Target, an Enterococcus bacterial transcription activator effector binding domain-containing protein: METIRFIRLPKCKAITSGYAYNEEPFQKNGKLELFDSFWSKLDQSRVDNWYSRDYLMYGREQDAMIWYYAVPDDFDQDVSPWEVVELEGGLYACAAANAGSFKDEQQVYGEIKKYIADSERFILDERENHYDLCTVMTPSDAAEALGYSQIEIMVPVRIAEPDSLKK

Starting nanobody, numbered sequentially along the chain: EVQLVESGGGLVQPGGSLRLSCAASGFTISTFTMAWFRQAPGKEREFVAESNPGGITGYGASVVGRFTMSRDDSKNTVYLQMNSLRAEDTAVYYCAALGKTRSGIYIRYWGQGTLVTVSS

Co-folded model of the target and the binder:
């Protein structure tokens, strides 16, 4: 019995790494490593740590990872070489998984998709470039003390329209 | 330069065995969760096995009891011993590593894959 919760992310500005292809993350000073260092410093200065602002997505069509760090609407700092984009936001079905376990991540992802597939109220939101997100739930210092951390797997969904003609 | 290079794939009869290897270079596997995935034609990539730095292993339901993953940190290599092979095990097998970022999130790194064909 998994605990699934629903989160609506607002449309917002975000700084992005751009797509990082498989060989780039393995390079010294690779795109995602550099982006991680960049946004982590920004994140240390904020006073509102109620939830994560960074979201990692696997772009299935690009076969590449892309990272986002959400910023306030009035954000105007120069982030070169990174870019600022708009995230569309939307409704997500979410559950926690043990970070650092491929098995646990696959199991939790499968449970979310099964819940949505069995639902009459929700369907997967399969828009282009609108894929699953992942973010860290456990703060770094808590994770270090515990020896374990959790991530949130976030699967985009939308509410199914009541439509007797379709079903 | 960081690489994961799989080897040991090939053609084998049902009921046979194969041992896959994945040699890592450019990083030390001792602090990484290492894993095997597979992808059959027309199907999604499927989790097969993982081994964390503490020596704990995990297996997918379709392979538990038949496959054994191991690691040799001194050779910077992980292995997948595949026994009692079935036609359904035919796939490209990928080695993977979880790289922990400074923020605490894990990023997946993939090898290029090695083909295993189980056929009479």
């Amino acid at each position: 019995m998994e605990t699934i919760r629903f989160i609506r992310l607002p449309k917002c500005k975000a700084i992005t790494s751009g797509y990082a292809y498989n060989e780039e993350p393995f390079q010294k000073n690779g795109k995602l490593e550099l982006f991680d260092s960049f946004w982590s410093k920004l994140d240390q200065s904020r006073v509102d740590n109620w939830y994560s602002r960074d979201y990692l997505m696997y772009g299935r069509e690009q076969d590449a990872m892309i990272w986002y760090y959400a910023v306030p609407d009035d954000f105007d700092q120069d982030v070169s070489p990174w870019e600022v984009v708009e995230l569309e936001g939307g409704l997500y079905a979410c559950a926690a998984a043990n970070a650092g376990s491929f098995k646990d991540e696959q199991q939790v992802y499968g449970e979310i998709k099964k819940y949505i597939a069995d639902s009459e109220r929700f369907i997967l939101d399969e828009r282009e470039n609108h894929y699953d997100l992942c973010t860290v739930m456990t703060p770094s210092d808590a994770a270090e003390a515990l020896g374990y951390s959790q991530i949130e797997i976030m699967v985009p969904v939308r509410i199914a329209e009541p439509d007797s003609l379709k079903k | 330069e960081v690489q994961l290079v799989e080897s040991g794939g090939g053609l084998v009869q049902p009921g046979g065995s194969l041992r896959l290897s994945c040699a890592a270079s450019g990083f030390t596997i001792s602090t990484f969760t290492m894993a095997w995935f597979r992808q059959a034609p027309g199907k999604e990539r499927e989790f097969v096995a993982e081994s964390n730095p503490g020596g704990i292993t995990g297996y997918g339901a379709s392979v538990v009891g038949r496959f054994t993953m191991s690691r040799d940190d001194s050779k910077n290599t992980v292995y997948l011993q595949m026994n009692s092979l079935r036609a359904e095990d035919t796939a490209v097998y990928y080695c993977a590593a979880l790289g922990k970022t400074r923020s605490g999130i894990y990023i997946r790194y993939w090898g290029q894959g090695t083909l295993v064909t189980v056929s009479s």

All structures and outcomes here were computed, not measured.

Round 1 made the changes T33A and S103I. In CDR1, T33 had hydrogen-bonded to the target's G100 backbone and touched its F102; in CDR3, S103 had hydrogen-bonded to target D36 and rested against W39. The variant ranked far below the start. The model could not place it reliably, perhaps because both changes removed hydrogen-bonding hydroxyls.

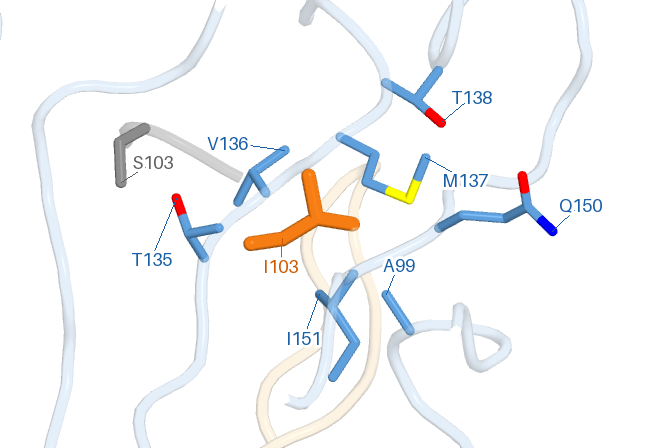
S103I overlaid on the earlier pose near target V136 and I151, with the old side chain gray, the new orange and the target blue. Each close-up shows one of several predicted models, with close polar atoms joined by dashes; some don't hold up in repeat predictions, and the text doesn't count them.

Round 2 tried A96F and L98H in CDR3, where both original residues lay against target F102 and L98 also met G100. The predicted loss was large. No dependable pose emerged; the added rings may have crowded the target's phenylalanine.

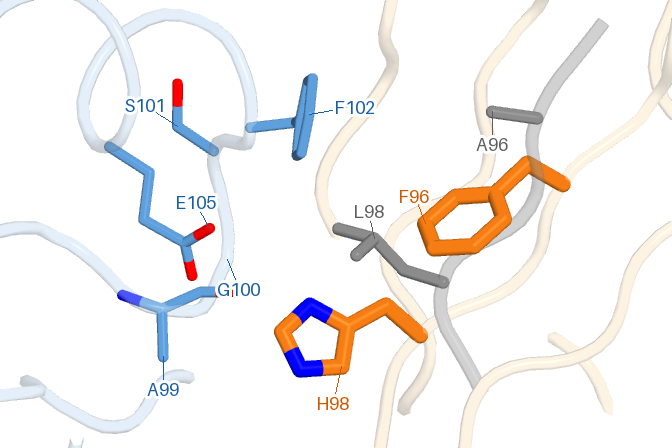
A96F and L98H beside target G100 and F102.

Round 3 paired Y59M in CDR2 with Y106L in CDR3. Y59 had grazed target K103, while Y106 had covered target A99 and G100. The design ranked lower. Its placement was uncertain, but Y106 had more contact to lose and was the likelier cause.

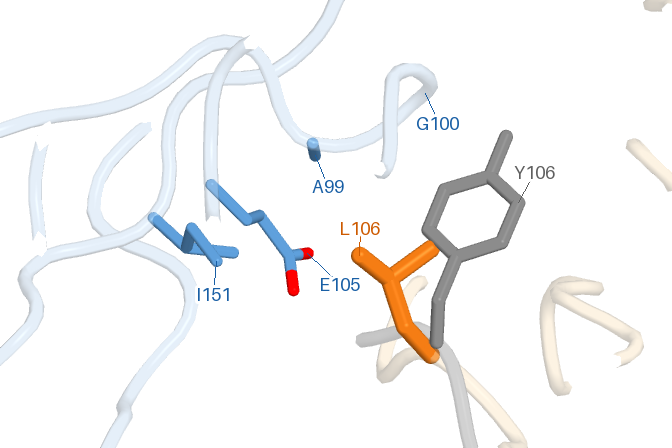
Y106L near target A99 and G100.

Round 4 introduced R102P and R108Q in CDR3. The R102 backbone had hydrogen-bonded to target D36, and R108 had leaned on target F102 while forming a salt bridge with E105. By the model, binding became far less likely, and the start remained the incumbent. The pose was unresolved. Proline, which restricts the backbone and lacks an amide hydrogen, may have disrupted the loop.

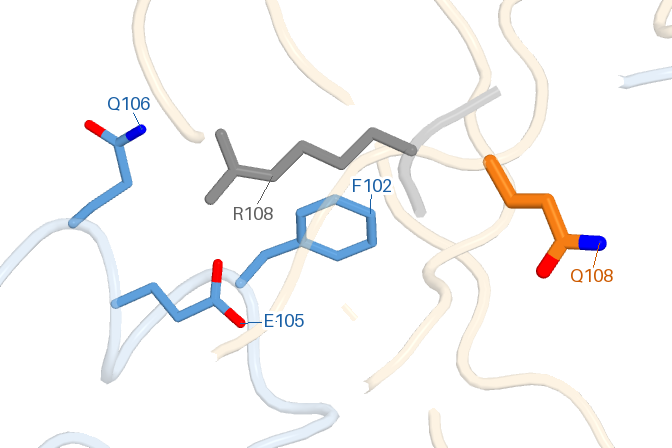
R108Q overlaid on the earlier pose, with target F102 and E105.

Round 5 brought G99F and I105L, also in CDR3. G99 had no lasting contact, whereas I105 sat among target L56, W67, T135 and V136. This pair ranked higher and became the incumbent. L105 kept those neighbors and added target C134 and I151, while F99 found no steady partner. Elsewhere, binder V2, R102 and W110 gained contacts with target Q27, S37 and N22, respectively. Leucine may have fitted this largely hydrophobic patch better, though F99 could also have shaped the loop.

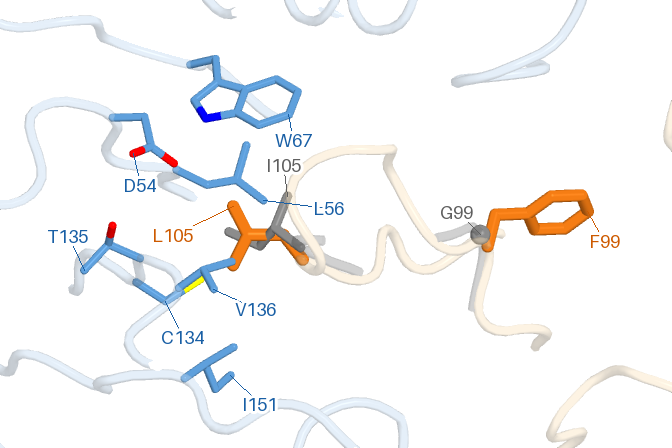
G99F and I105L, with target L56, W67, C134 and I151.

Round 6 combined E50V with R108H. E50, in CDR2, had hydrogen-bonded to target S101 and the backbone of F102 and K103; R108 still met target F102 and E105. A large predicted loss followed. The variant had no reliable pose, plausibly because valine could not replace a carboxylate accepting backbone hydrogen bonds, although histidine may have contributed.

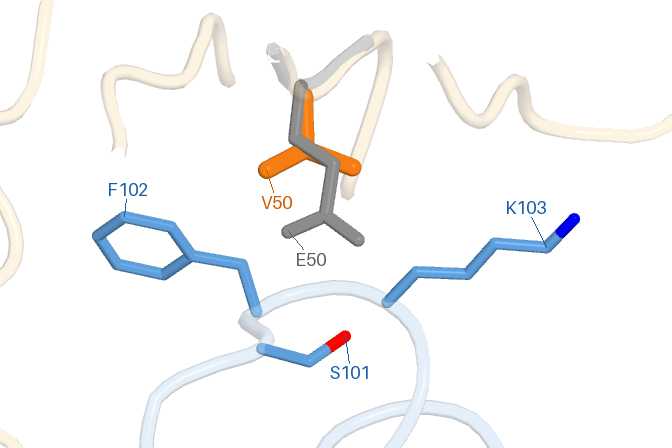
E50V overlaid on the earlier pose beside target S101, F102 and K103.

Round 7 returned to R108Q, now with A97T. A97 had only brushed target F102, while R108 touched that ring and paired with target E105. The design ranked far higher, and both changes were kept. Q108 stayed against F102 without the salt bridge, T97 remained marginal, and binder W110 now reached the same ring. These contacts did not readily explain so large a gain. The salt bridge was evidently dispensable here, which pointed toward proline as the problem in round 4.

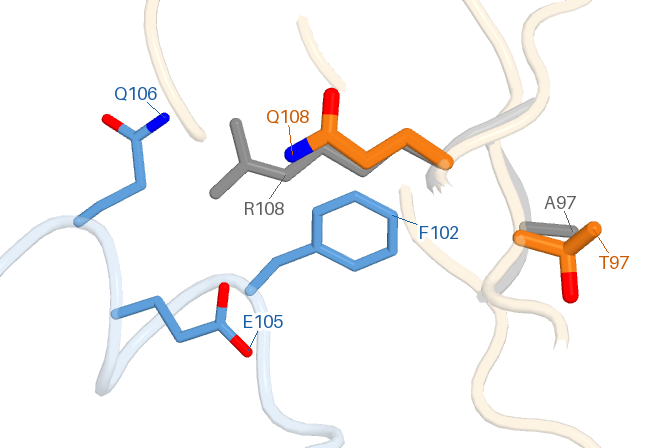
A97T and R108Q near target F102, E105 and Q106.

Round 8 tested T33S and L98N. Both old residues had touched target F102 and G100, with T33 supplying a hydrogen bond to the G100 backbone. The model judged the variant more likely to bind, making it the incumbent. N98 took over that bond and kept the ring contact as S33 receded. Framework E44 gained a salt bridge to target K113, and the binder's R45 backbone bonded to target Q106, although E50 lost its bond to target S101 and W110 left F102. Asparagine's amide probably suited the exposed backbone, but neither change was tested alone.

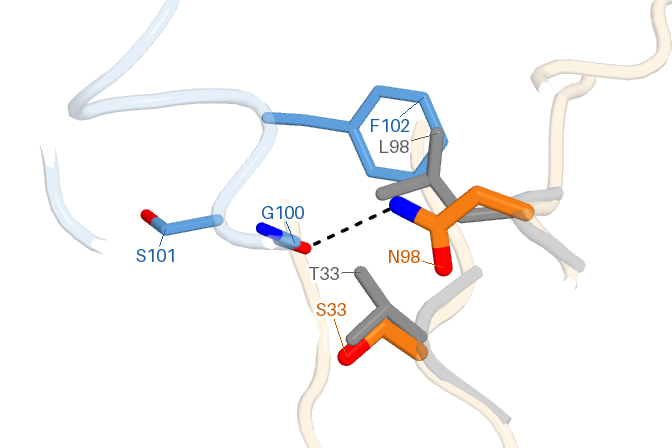
T33S and L98N around target G100, S101 and F102.

Round 9 made G104I and Y106Q in CDR3. G104 had skimmed target A99 and V136, and Y106 had rested on target A99 and G100. The result fell far below the incumbent. With no trustworthy pose, either added bulk at the glycine or loss of the aromatic ring could have been responsible.

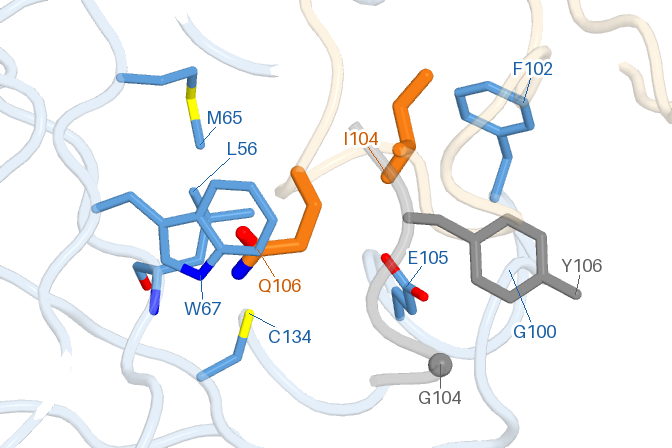
G104I and Y106Q overlaid on the earlier pose, with target L56, W67 and G100.

Round 10 coupled K100M with Y106H, replacing a lysine at the edge of target F26 and the tyrosine over target A99 and G100. Predicted binding became much less likely. No pose was secure; histidine's smaller, more polar ring may have been a poor substitute, though K100M could not be cleared.

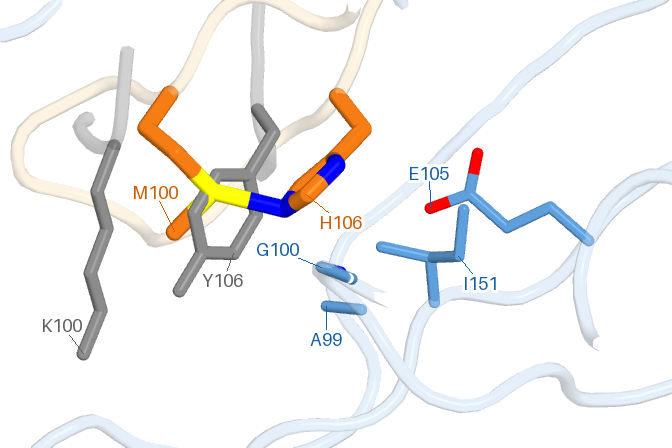
K100M and Y106H, with target A99, G100 and E105.

Round 11 tried A96T and N98D. Both original residues touched target F102, and N98 bonded to the G100 backbone. The ranking was essentially unchanged, so the incumbent stayed. Both replacements kept the ring contact, but the hydrogen bond disappeared, suggesting that it was not essential or that threonine compensated.

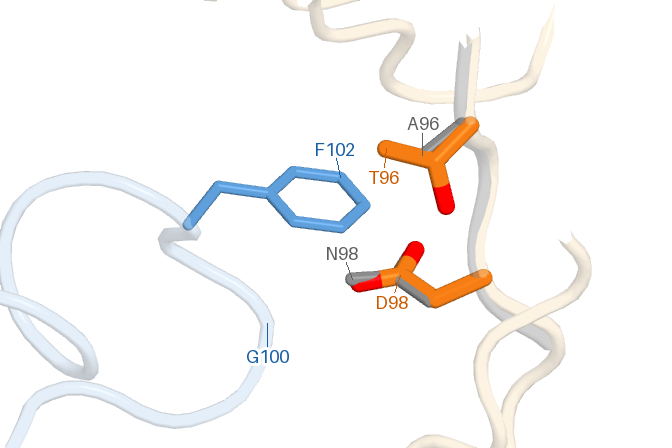
A96T and N98D beside target G100 and F102.

Round 12 joined E50D to Y106R. E50 had held the backbone of target F102 and K103, while Y106 lay on A99 and G100. The predicted loss was large. The nanobody adopted a different pose, with D50 hydrogen-bonding to target W50 and Y51, and R106 against that same tryptophan. Aspartate's shorter reach, the missing tyrosine or both may have undermined the original site.

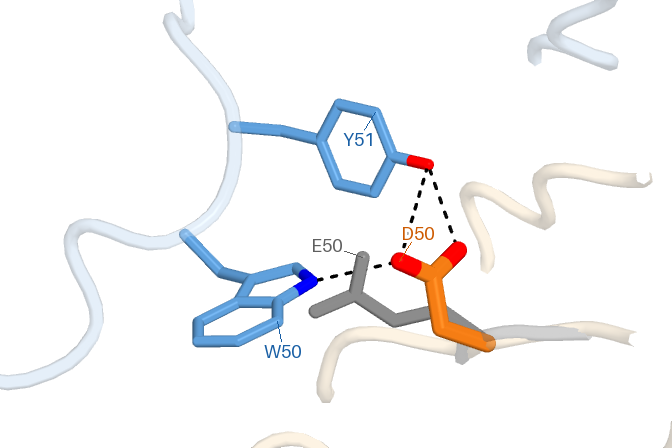
E50D with the earlier binder superimposed, near target W50 and Y51.

Round 13 introduced G104F and Y109L. G104 had made only glancing contact with target A99 and V136; Y109 had pressed against target N22 and P25. This variant ranked lower. F104 reached target S140, A143, E144 and S149, but L109 scarcely met N22, and binder V2 lost P25. The new contacts apparently did not repay the loss of tyrosine packing or glycine flexibility.

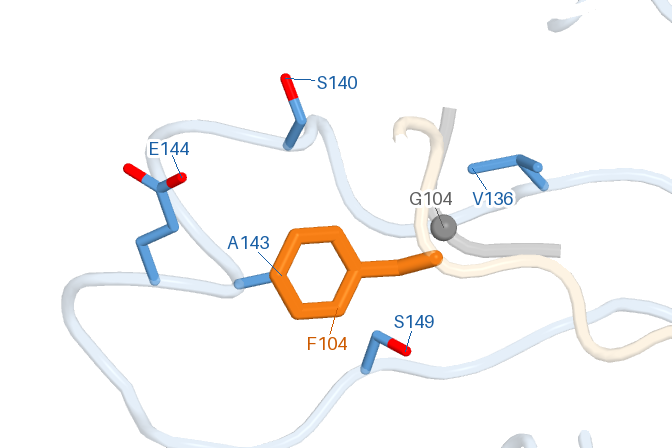
G104F among target S140, A143, E144 and S149.

Round 14 made S33M and I107Q. S33 had lightly touched target G100 and F102, while I107 nestled against target F26, L32 and L56. By the model, the design was far less likely to bind. M33 met F102, and Q107 kept F26 and L32 but traded L56 for P25. Among other shifts, binder R102 lost a salt bridge to target D36, while R45 gained one to target D63. A polar amide in a hydrophobic patch was a plausible cost, though methionine's share was unknown.

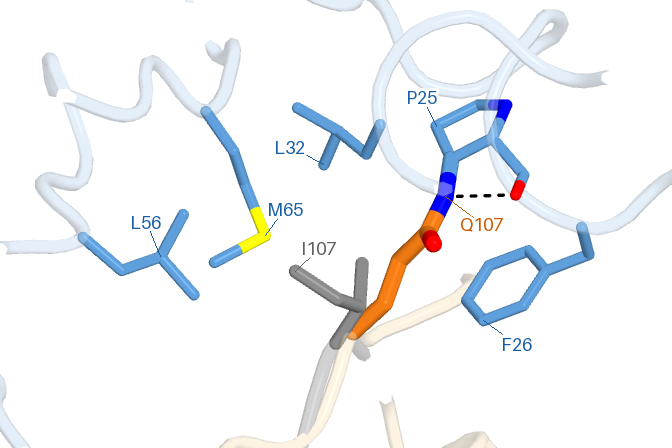
I107Q near target P25, F26, L32 and L56.

Round 15 combined T101S and G104S. T101 had sat against target F26 and W67, with G104 just reaching A99 and V136. The design ranked far lower. In an altered pose, S101 only grazed F26, and S104 met target F102 and hydrogen-bonded through backbone with E105. Losing threonine's methyl group or glycine's freedom may have unseated the loop.

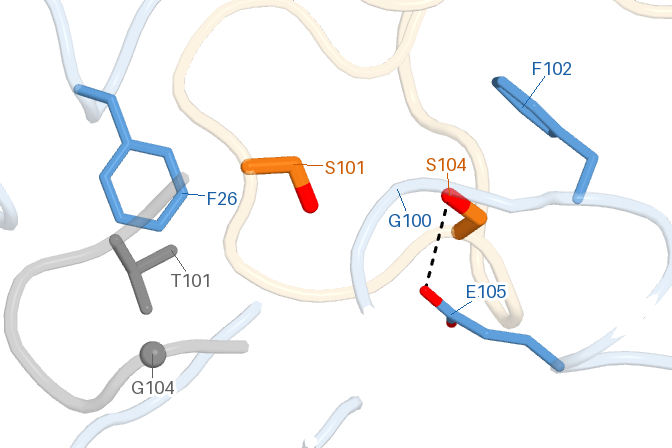
T101S and G104S with the earlier binder superimposed, near target F26, F102 and E105.

The best design came from round 8 and carried T33S, A97T, L98N, G99F, I105L and R108Q. It ranked far above the start, with a confidently predicted interface.

Final sequence: EVQLVESGGGLVQPGGSLRLSCAASGFTISTFSMAWFRQAPGKEREFVAESNPGGITGYGASVVGRFTMSRDDSKNTVYLQMNSLRAEDTAVYYCATNFKTRSGLYIQYWGQGTLVTVSS

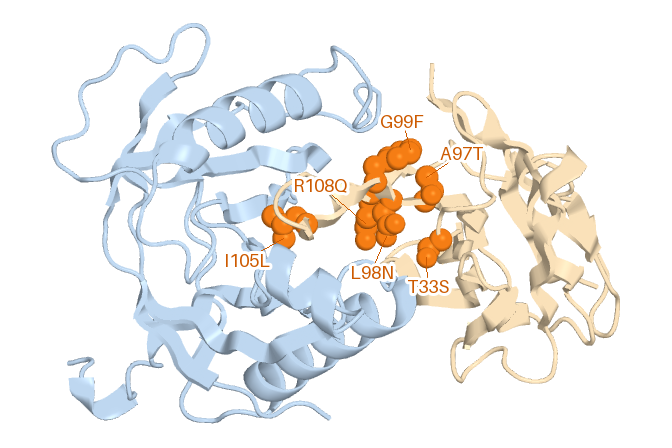
The final complex, with the target pale blue, the binder pale orange and the changed side chains as orange spheres.

Overall, the predictions favored enclosing target F102 with the binder's framework aromatics F37 and F47, small residues at 35 and 96, a compact side chain such as asparagine at 98, and glutamine at 108. Glutamate at binder position 50 held the adjoining target backbone. CDR3 supplied nonpolar contacts, with L105 on target C134 through V136, I107 on F26, L32 and L56, and F99 and T101 also on F26 in the final model. Binder R102 and S103 offered polar partners to target D36 and D54, while tyrosines at 106 and 109 covered target A99 and G100, and N22 and P25.

Because changes came in pairs, individual preferences remained inferences. Within that limit, the predictions favored keeping binder E50, G104 and Y106, and avoiding rings at both 96 and 98, proline at 102, a polar residue at 107, and removal of both hydroxyls at 33 and 103.